Designing a nanobody against PsbQ-like protein 3

The target was the chloroplastic PsbQ-like protein 3 of lamiids: MEAISCQQTASGFDFGMTAPEQTLEEAESGIKGHAQSLIQVKELLEAESWNAAQKALRKSSAHLKQDMYTIIQAKPGSERPELRKLYSDLFNSVTRLDYAARDENVPRIWDCYGNVVSALSNILSRL

The starting nanobody, numbered sequentially along its chain: EVQLVESGGGLVQAGGSLRLSCVASGITFGNSLAAWYRQPPGNERDWVATIYSSSTFYADSVKGRFTVSRDNAKNTLYLQMNSLEPEDTATYYCWDLEDKIWGQGTLVTVSS

Every structure and binding effect described here is a computational prediction, not a measurement.

Round 1 changed Y to E at position 52, in the binder's CDR2. In this model, the substitution appeared to leave the binder worse at binding the target. Tyrosine had packed against target Q36, I39 and Q40 and hydrogen-bonded to Q40. Glutamate kept only I39 and added a salt bridge to target K42, which apparently could not make up for the ring. The starting design remained the baseline.

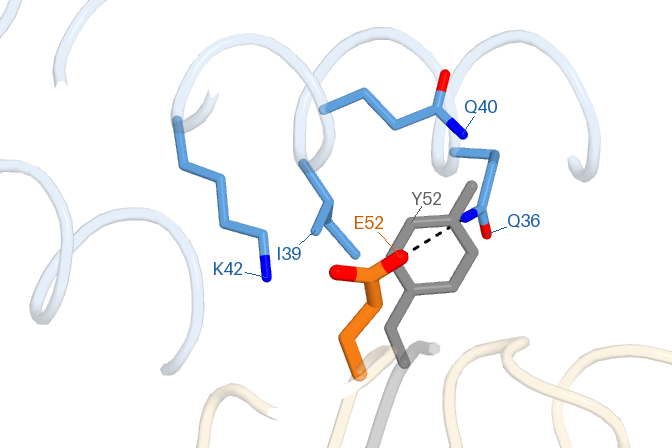
Y to E at position 52 near target Q36, I39, Q40 and K42, with the old side chain gray, the new one orange and target residues blue. Only one of the repeated predictions is pictured each time, with dashes for its possible hydrogen bonds; only those that persist from model to model count as bonds in the text.

Round 2 changed S to D at position 53, also in CDR2. If I had to sum up the predicted effect in a word, it would be better. Serine had made no steady contact, and aspartate only grazed target K42, though their opposite charges may have helped. Elsewhere, binder E44 gained a salt bridge to target R126, and packing was redistributed, with both gains and losses. D53 entered the baseline.

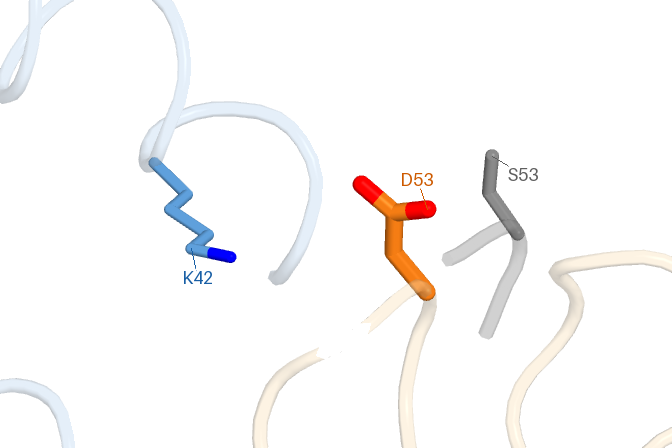
S to D at position 53, with target K42.

Round 3 changed S to G at neighboring position 54. This rendered the binder more potent in the prediction. Neither residue touched the target steadily, so the benefit was probably indirect, perhaps because glycine permits tight turns. Binder E98 gained a salt bridge to target K32, while binder E44 lost both its bridge to target R126 and its unfavorable proximity to target E82. G54 was carried forward.

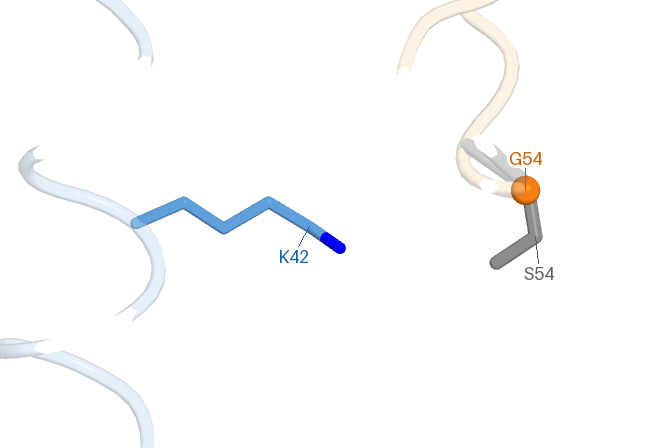
S to G at position 54, with target K42.

Round 4 changed E to Y at position 98, in CDR3. In this model, the binder appeared far worse at binding. Glutamate had held target K32 through a salt bridge and a backbone hydrogen bond, whereas tyrosine merely packed against it. The lysine seemed to favor an acidic partner, and E98 stayed.

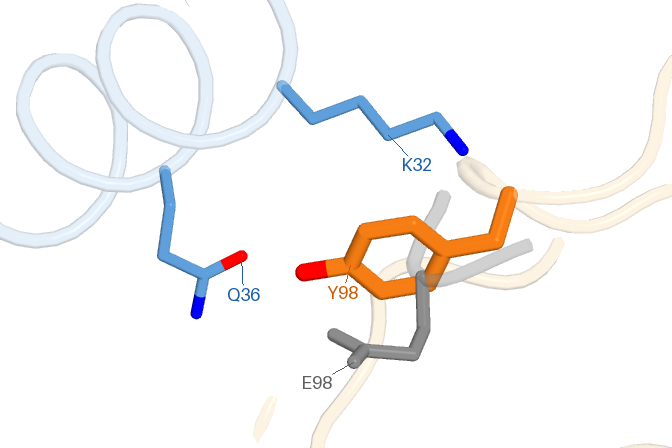
E to Y at position 98, with target K32 and Q36.

Round 5 changed Y to R at position 52. Summed up briefly, predicted binding was far worse. The baseline tyrosine lay against target I39 and K42, but with arginine the binder had no reliable placement. A positive charge beside that lysine may have compounded the loss of the ring. Y52 was retained.

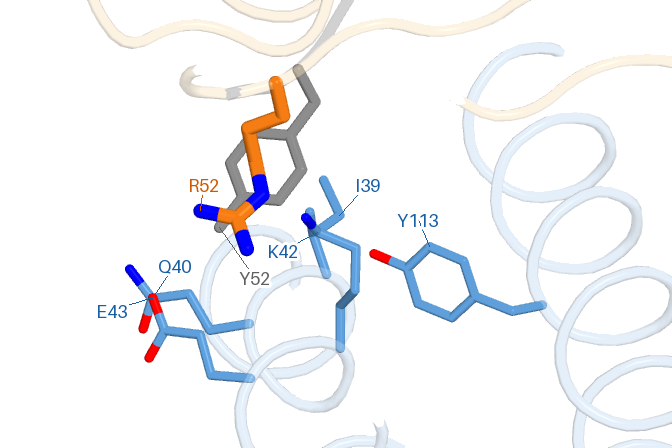
Y to R at position 52, with target I39, Q40, K42, E43 and Y113.

Round 6 changed Y to N at position 52. The substitution rendered the modelled binder much less potent. Asparagine still touched target I39 but lost the packing on K42. Since a neutral replacement also fared badly, the ring's broad surface probably mattered in its own right. The baseline was unchanged.

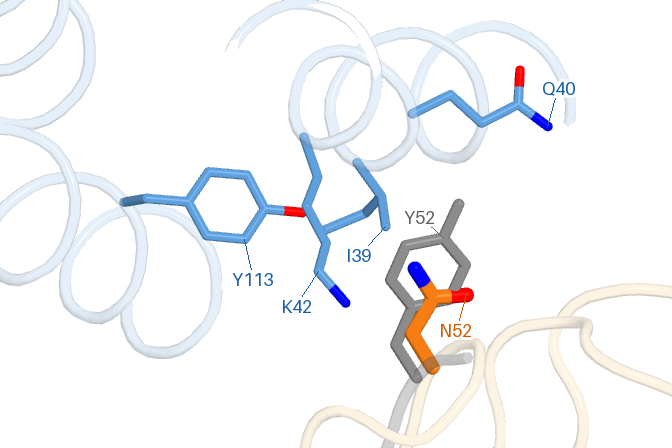
Y to N at position 52, with target I39, Q40, K42 and Y113.

Round 7 changed L to R at position 97, in CDR3. In this model, it appeared to leave the binder far worse at binding. Leucine had rested on target A35 and Q36, while the arginine variant yielded no trustworthy complex. A long, charged side chain was plausibly a poor match for the small nonpolar surface of alanine, and L97 stayed.

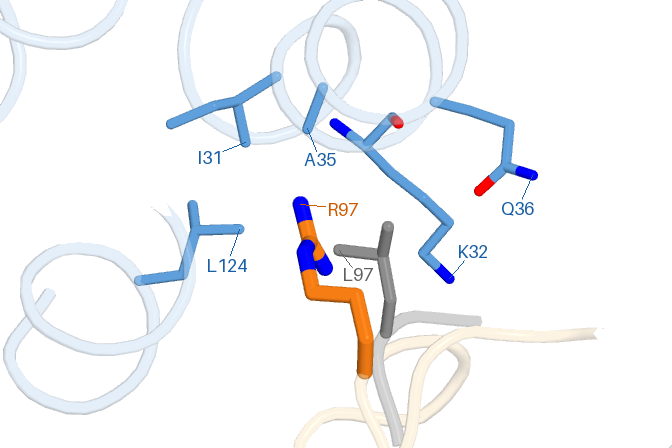
L to R at position 97, with target I31, K32, A35, Q36 and L124.

Round 8 changed F to Y at position 57, in CDR2. My one word for the predicted result would be better. Both rings packed against target Y113, G114 and V117, so the contacts did not explain the gain. Tyrosine preserved the flat surface that suits a helix face left open by glycine, and added a hydroxyl with no evident partner. Y57 joined the baseline.

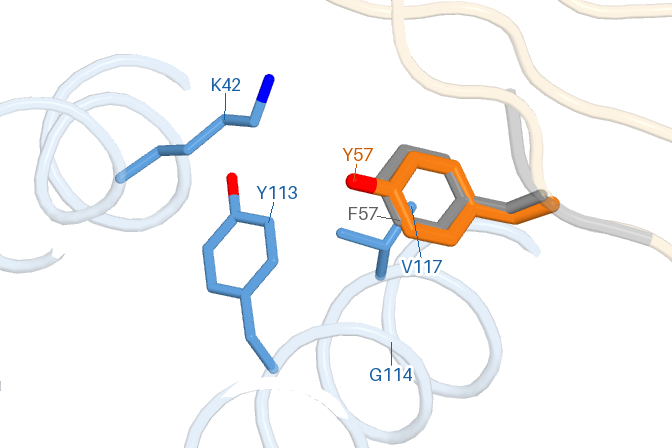
F to Y at position 57, with target K42, Y113, G114 and V117.

Round 9 changed L to W at position 97. This rendered the binder far less potent, according to the model. Leucine now contacted target K32, A35 and Q36, and tryptophan exchanged Q36 for L124. Binder W47 also lost its packing on target N122, suggesting that the bulky ring disturbed the wider fit. Leucine was kept.

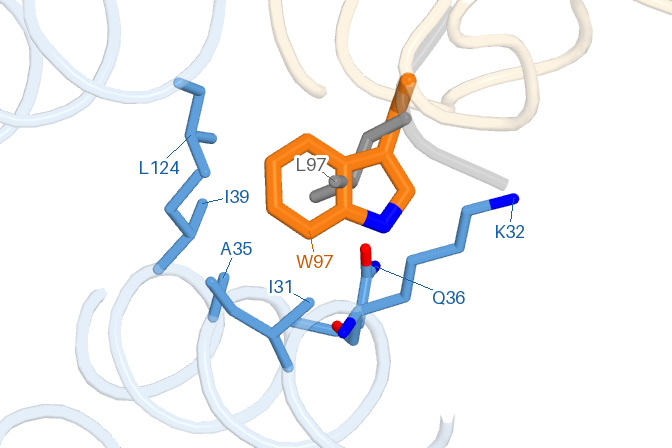
L to W at position 97, with target I31, K32, A35, Q36, I39 and L124.

Round 10 changed L to F at position 97. In this model, binding appeared far worse. Like tryptophan, phenylalanine kept target K32 and A35 and traded Q36 for L124, and this time binder Y37 stopped packing on target S121. Hydrophobicity alone was apparently insufficient without leucine's size and shape. The baseline stood.

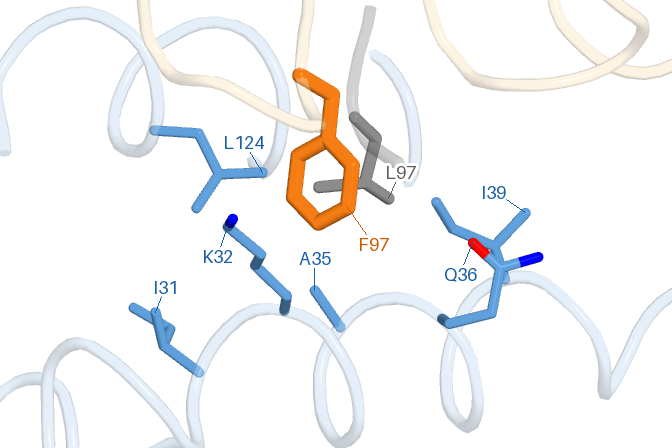
L to F at position 97, with target I31, K32, A35, Q36, I39 and L124.

Round 11 changed S to D at position 55, in CDR2. In a word, the predicted effect was neutral. Serine's hydrogen bond to target K42 became a salt bridge, but binder Y37 and Y57 lost packing on target S121 and Y113, respectively. Those losses may have offset any gain, or a second aspartate near the lysine may have added little. S55 remained.

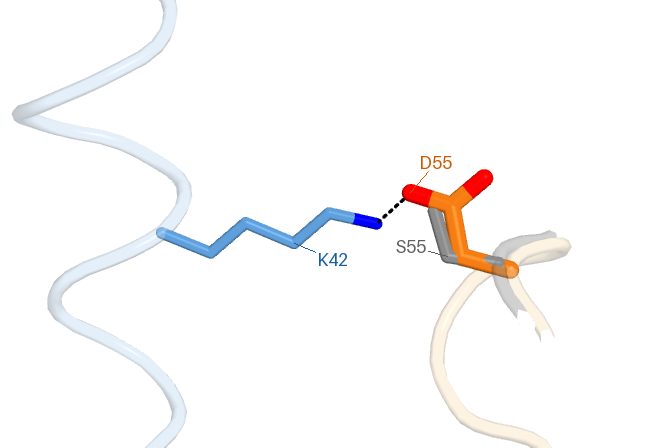
S to D at position 55, with target K42.

Round 12 changed L to R at position 97 again, now with Y57 in the binder. It rendered the design much less potent in the prediction. Leucine's packing on target K32, A35 and Q36 gave way to a complex too uncertain to interpret, as in round 7. The substitution was discarded.

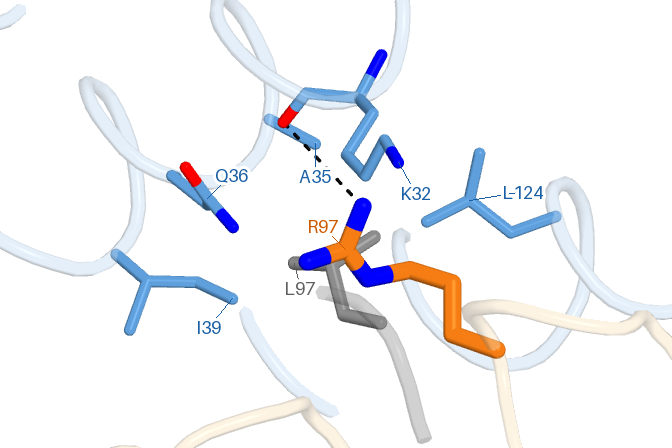
L to R at position 97, with target K32, A35, Q36, I39 and L124.

Round 13 changed L to E at position 97. In this model, the binder appeared far worse at binding. Glutamate might in principle have paired with target K32, on which leucine had packed, but no dependable binding arrangement emerged. With both charges and two aromatic rings disfavored, the site seemed to need a compact nonpolar side chain. L97 stayed.

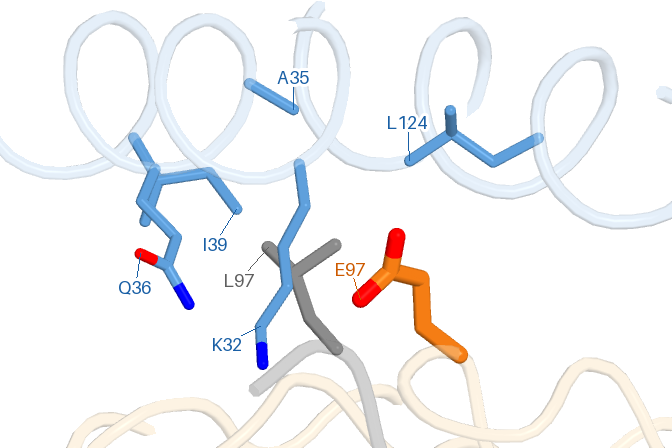
L to E at position 97, with target K32, A35, Q36, I39 and L124.

Round 14 changed L to R at position 33, in CDR1. Put briefly, the binding prediction was far worse. Leucine had made a hydrophobic contact with target I39, and the arginine variant could not be placed with confidence. Burying a charge against isoleucine would likely be costly. The baseline kept L33.

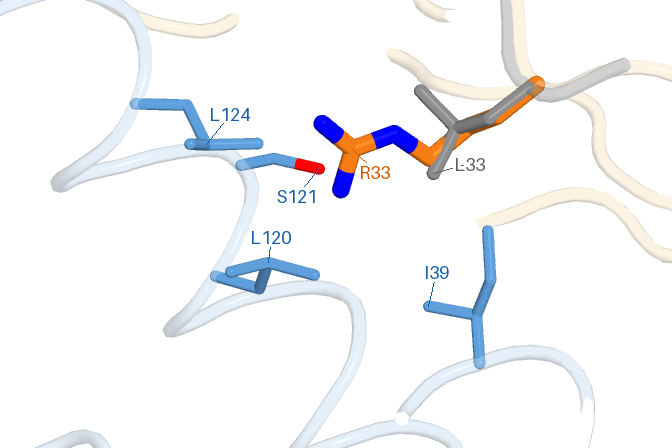
L to R at position 33, with the variant laid onto the earlier design's pose beside target I39, L120, S121 and L124.

Round 15 retried Y to N at position 52, on the baseline carrying Y57. This rendered the binder far less potent in the model. Where tyrosine had packed on target I39 and K42, asparagine only brushed I39. Binder D53 lost the salt bridge and backbone hydrogen bond that it made to target K42 in this baseline, and binder W47 lost target N122. The ring may therefore have helped to seat its neighbors, and it was retained.

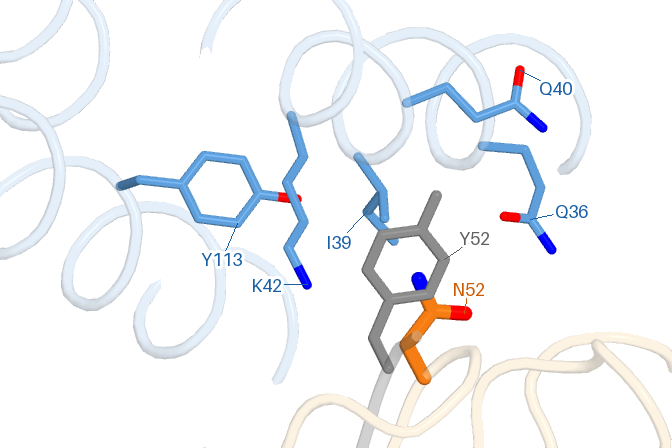
Y to N at position 52, with target Q36, I39, Q40, K42 and Y113.

Round 16 changed Y to S at position 57. In this model, it appeared to leave the binder worse at binding. Serine kept target G114 but lost Y113 and V117, and binder L33 shifted from target I39 to L120 and S121. A hydroxyl without the ring apparently covered too little of the helix. Y57 stayed.

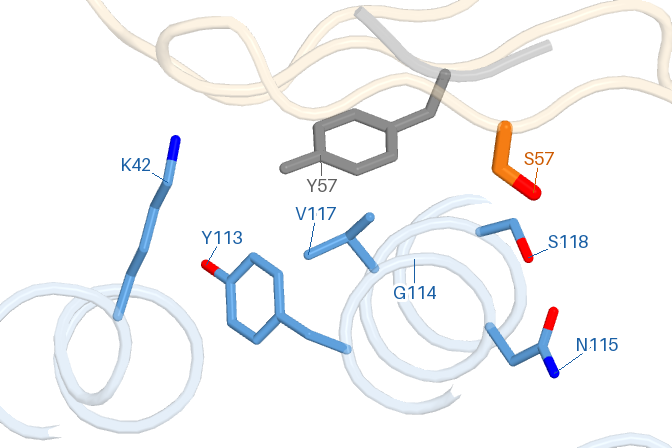
Y to S at position 57, with target K42, Y113, G114, N115, V117 and S118.

Round 17 changed L to V at position 33. My short summary of predicted binding would be far worse. Both side chains packed on target I39, so the contacts did not account for the drop. Valine is shorter and branches closer to the backbone, and may have filled the space less well. L33 was kept.

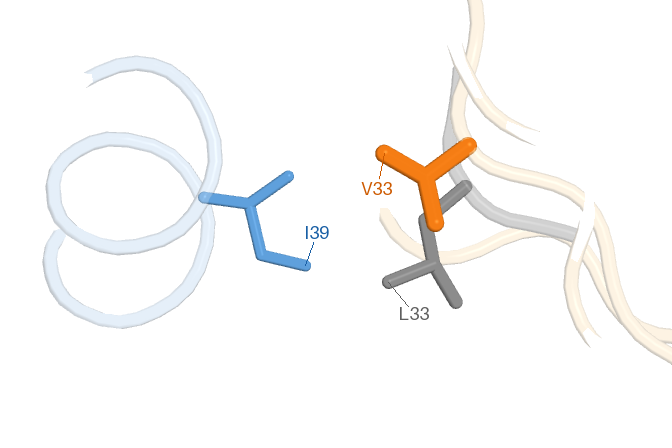
L to V at position 33, with target I39.

The best design was the baseline from round 8, carrying S to D at position 53, S to G at position 54 and F to Y at position 57. It was predicted to bind far better than the starting nanobody, with a confidently modelled interface.

Its sequence was: EVQLVESGGGLVQAGGSLRLSCVASGITFGNSLAAWYRQPPGNERDWVATIYDGSTYYADSVKGRFTVSRDNAKNTLYLQMNSLEPEDTATYYCWDLEDKIWGQGTLVTVSS

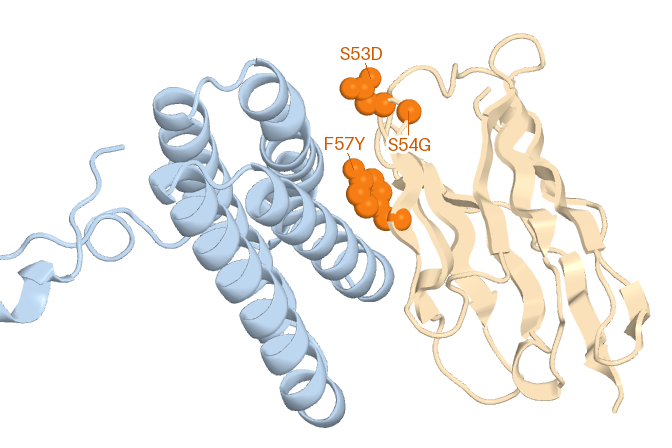
The final complex, with the target pale blue, the binder pale orange and the side chains that differ from the start as orange spheres.

For this helical surface, the predictions favored closely fitted nonpolar side chains with acidic partners for the target's lysines. In the binder, that meant leucine at 33 against target I39, leucine at 97 against target K32, A35 and Q36, tyrosine at 52 across target I39 and K42, and tyrosine at 57 over target Y113, G114 and V117. They also favored aspartate at 53 for target K42, glycine at 54, and glutamate at 98 near target K32 and Q36, while serine and aspartate served about equally at 55. Binder Y37, W47, T50, W95 and W102 contacted the target helix from V117 to S125, though none was varied.

The predictions argued against charged residues at binder positions 33, 52 and 97, aromatic bulk at 97, tyrosine at 98, and smaller side chains at 33, 52 or 57. They gave no support for sacrificing a well-packed ring to gain a salt bridge.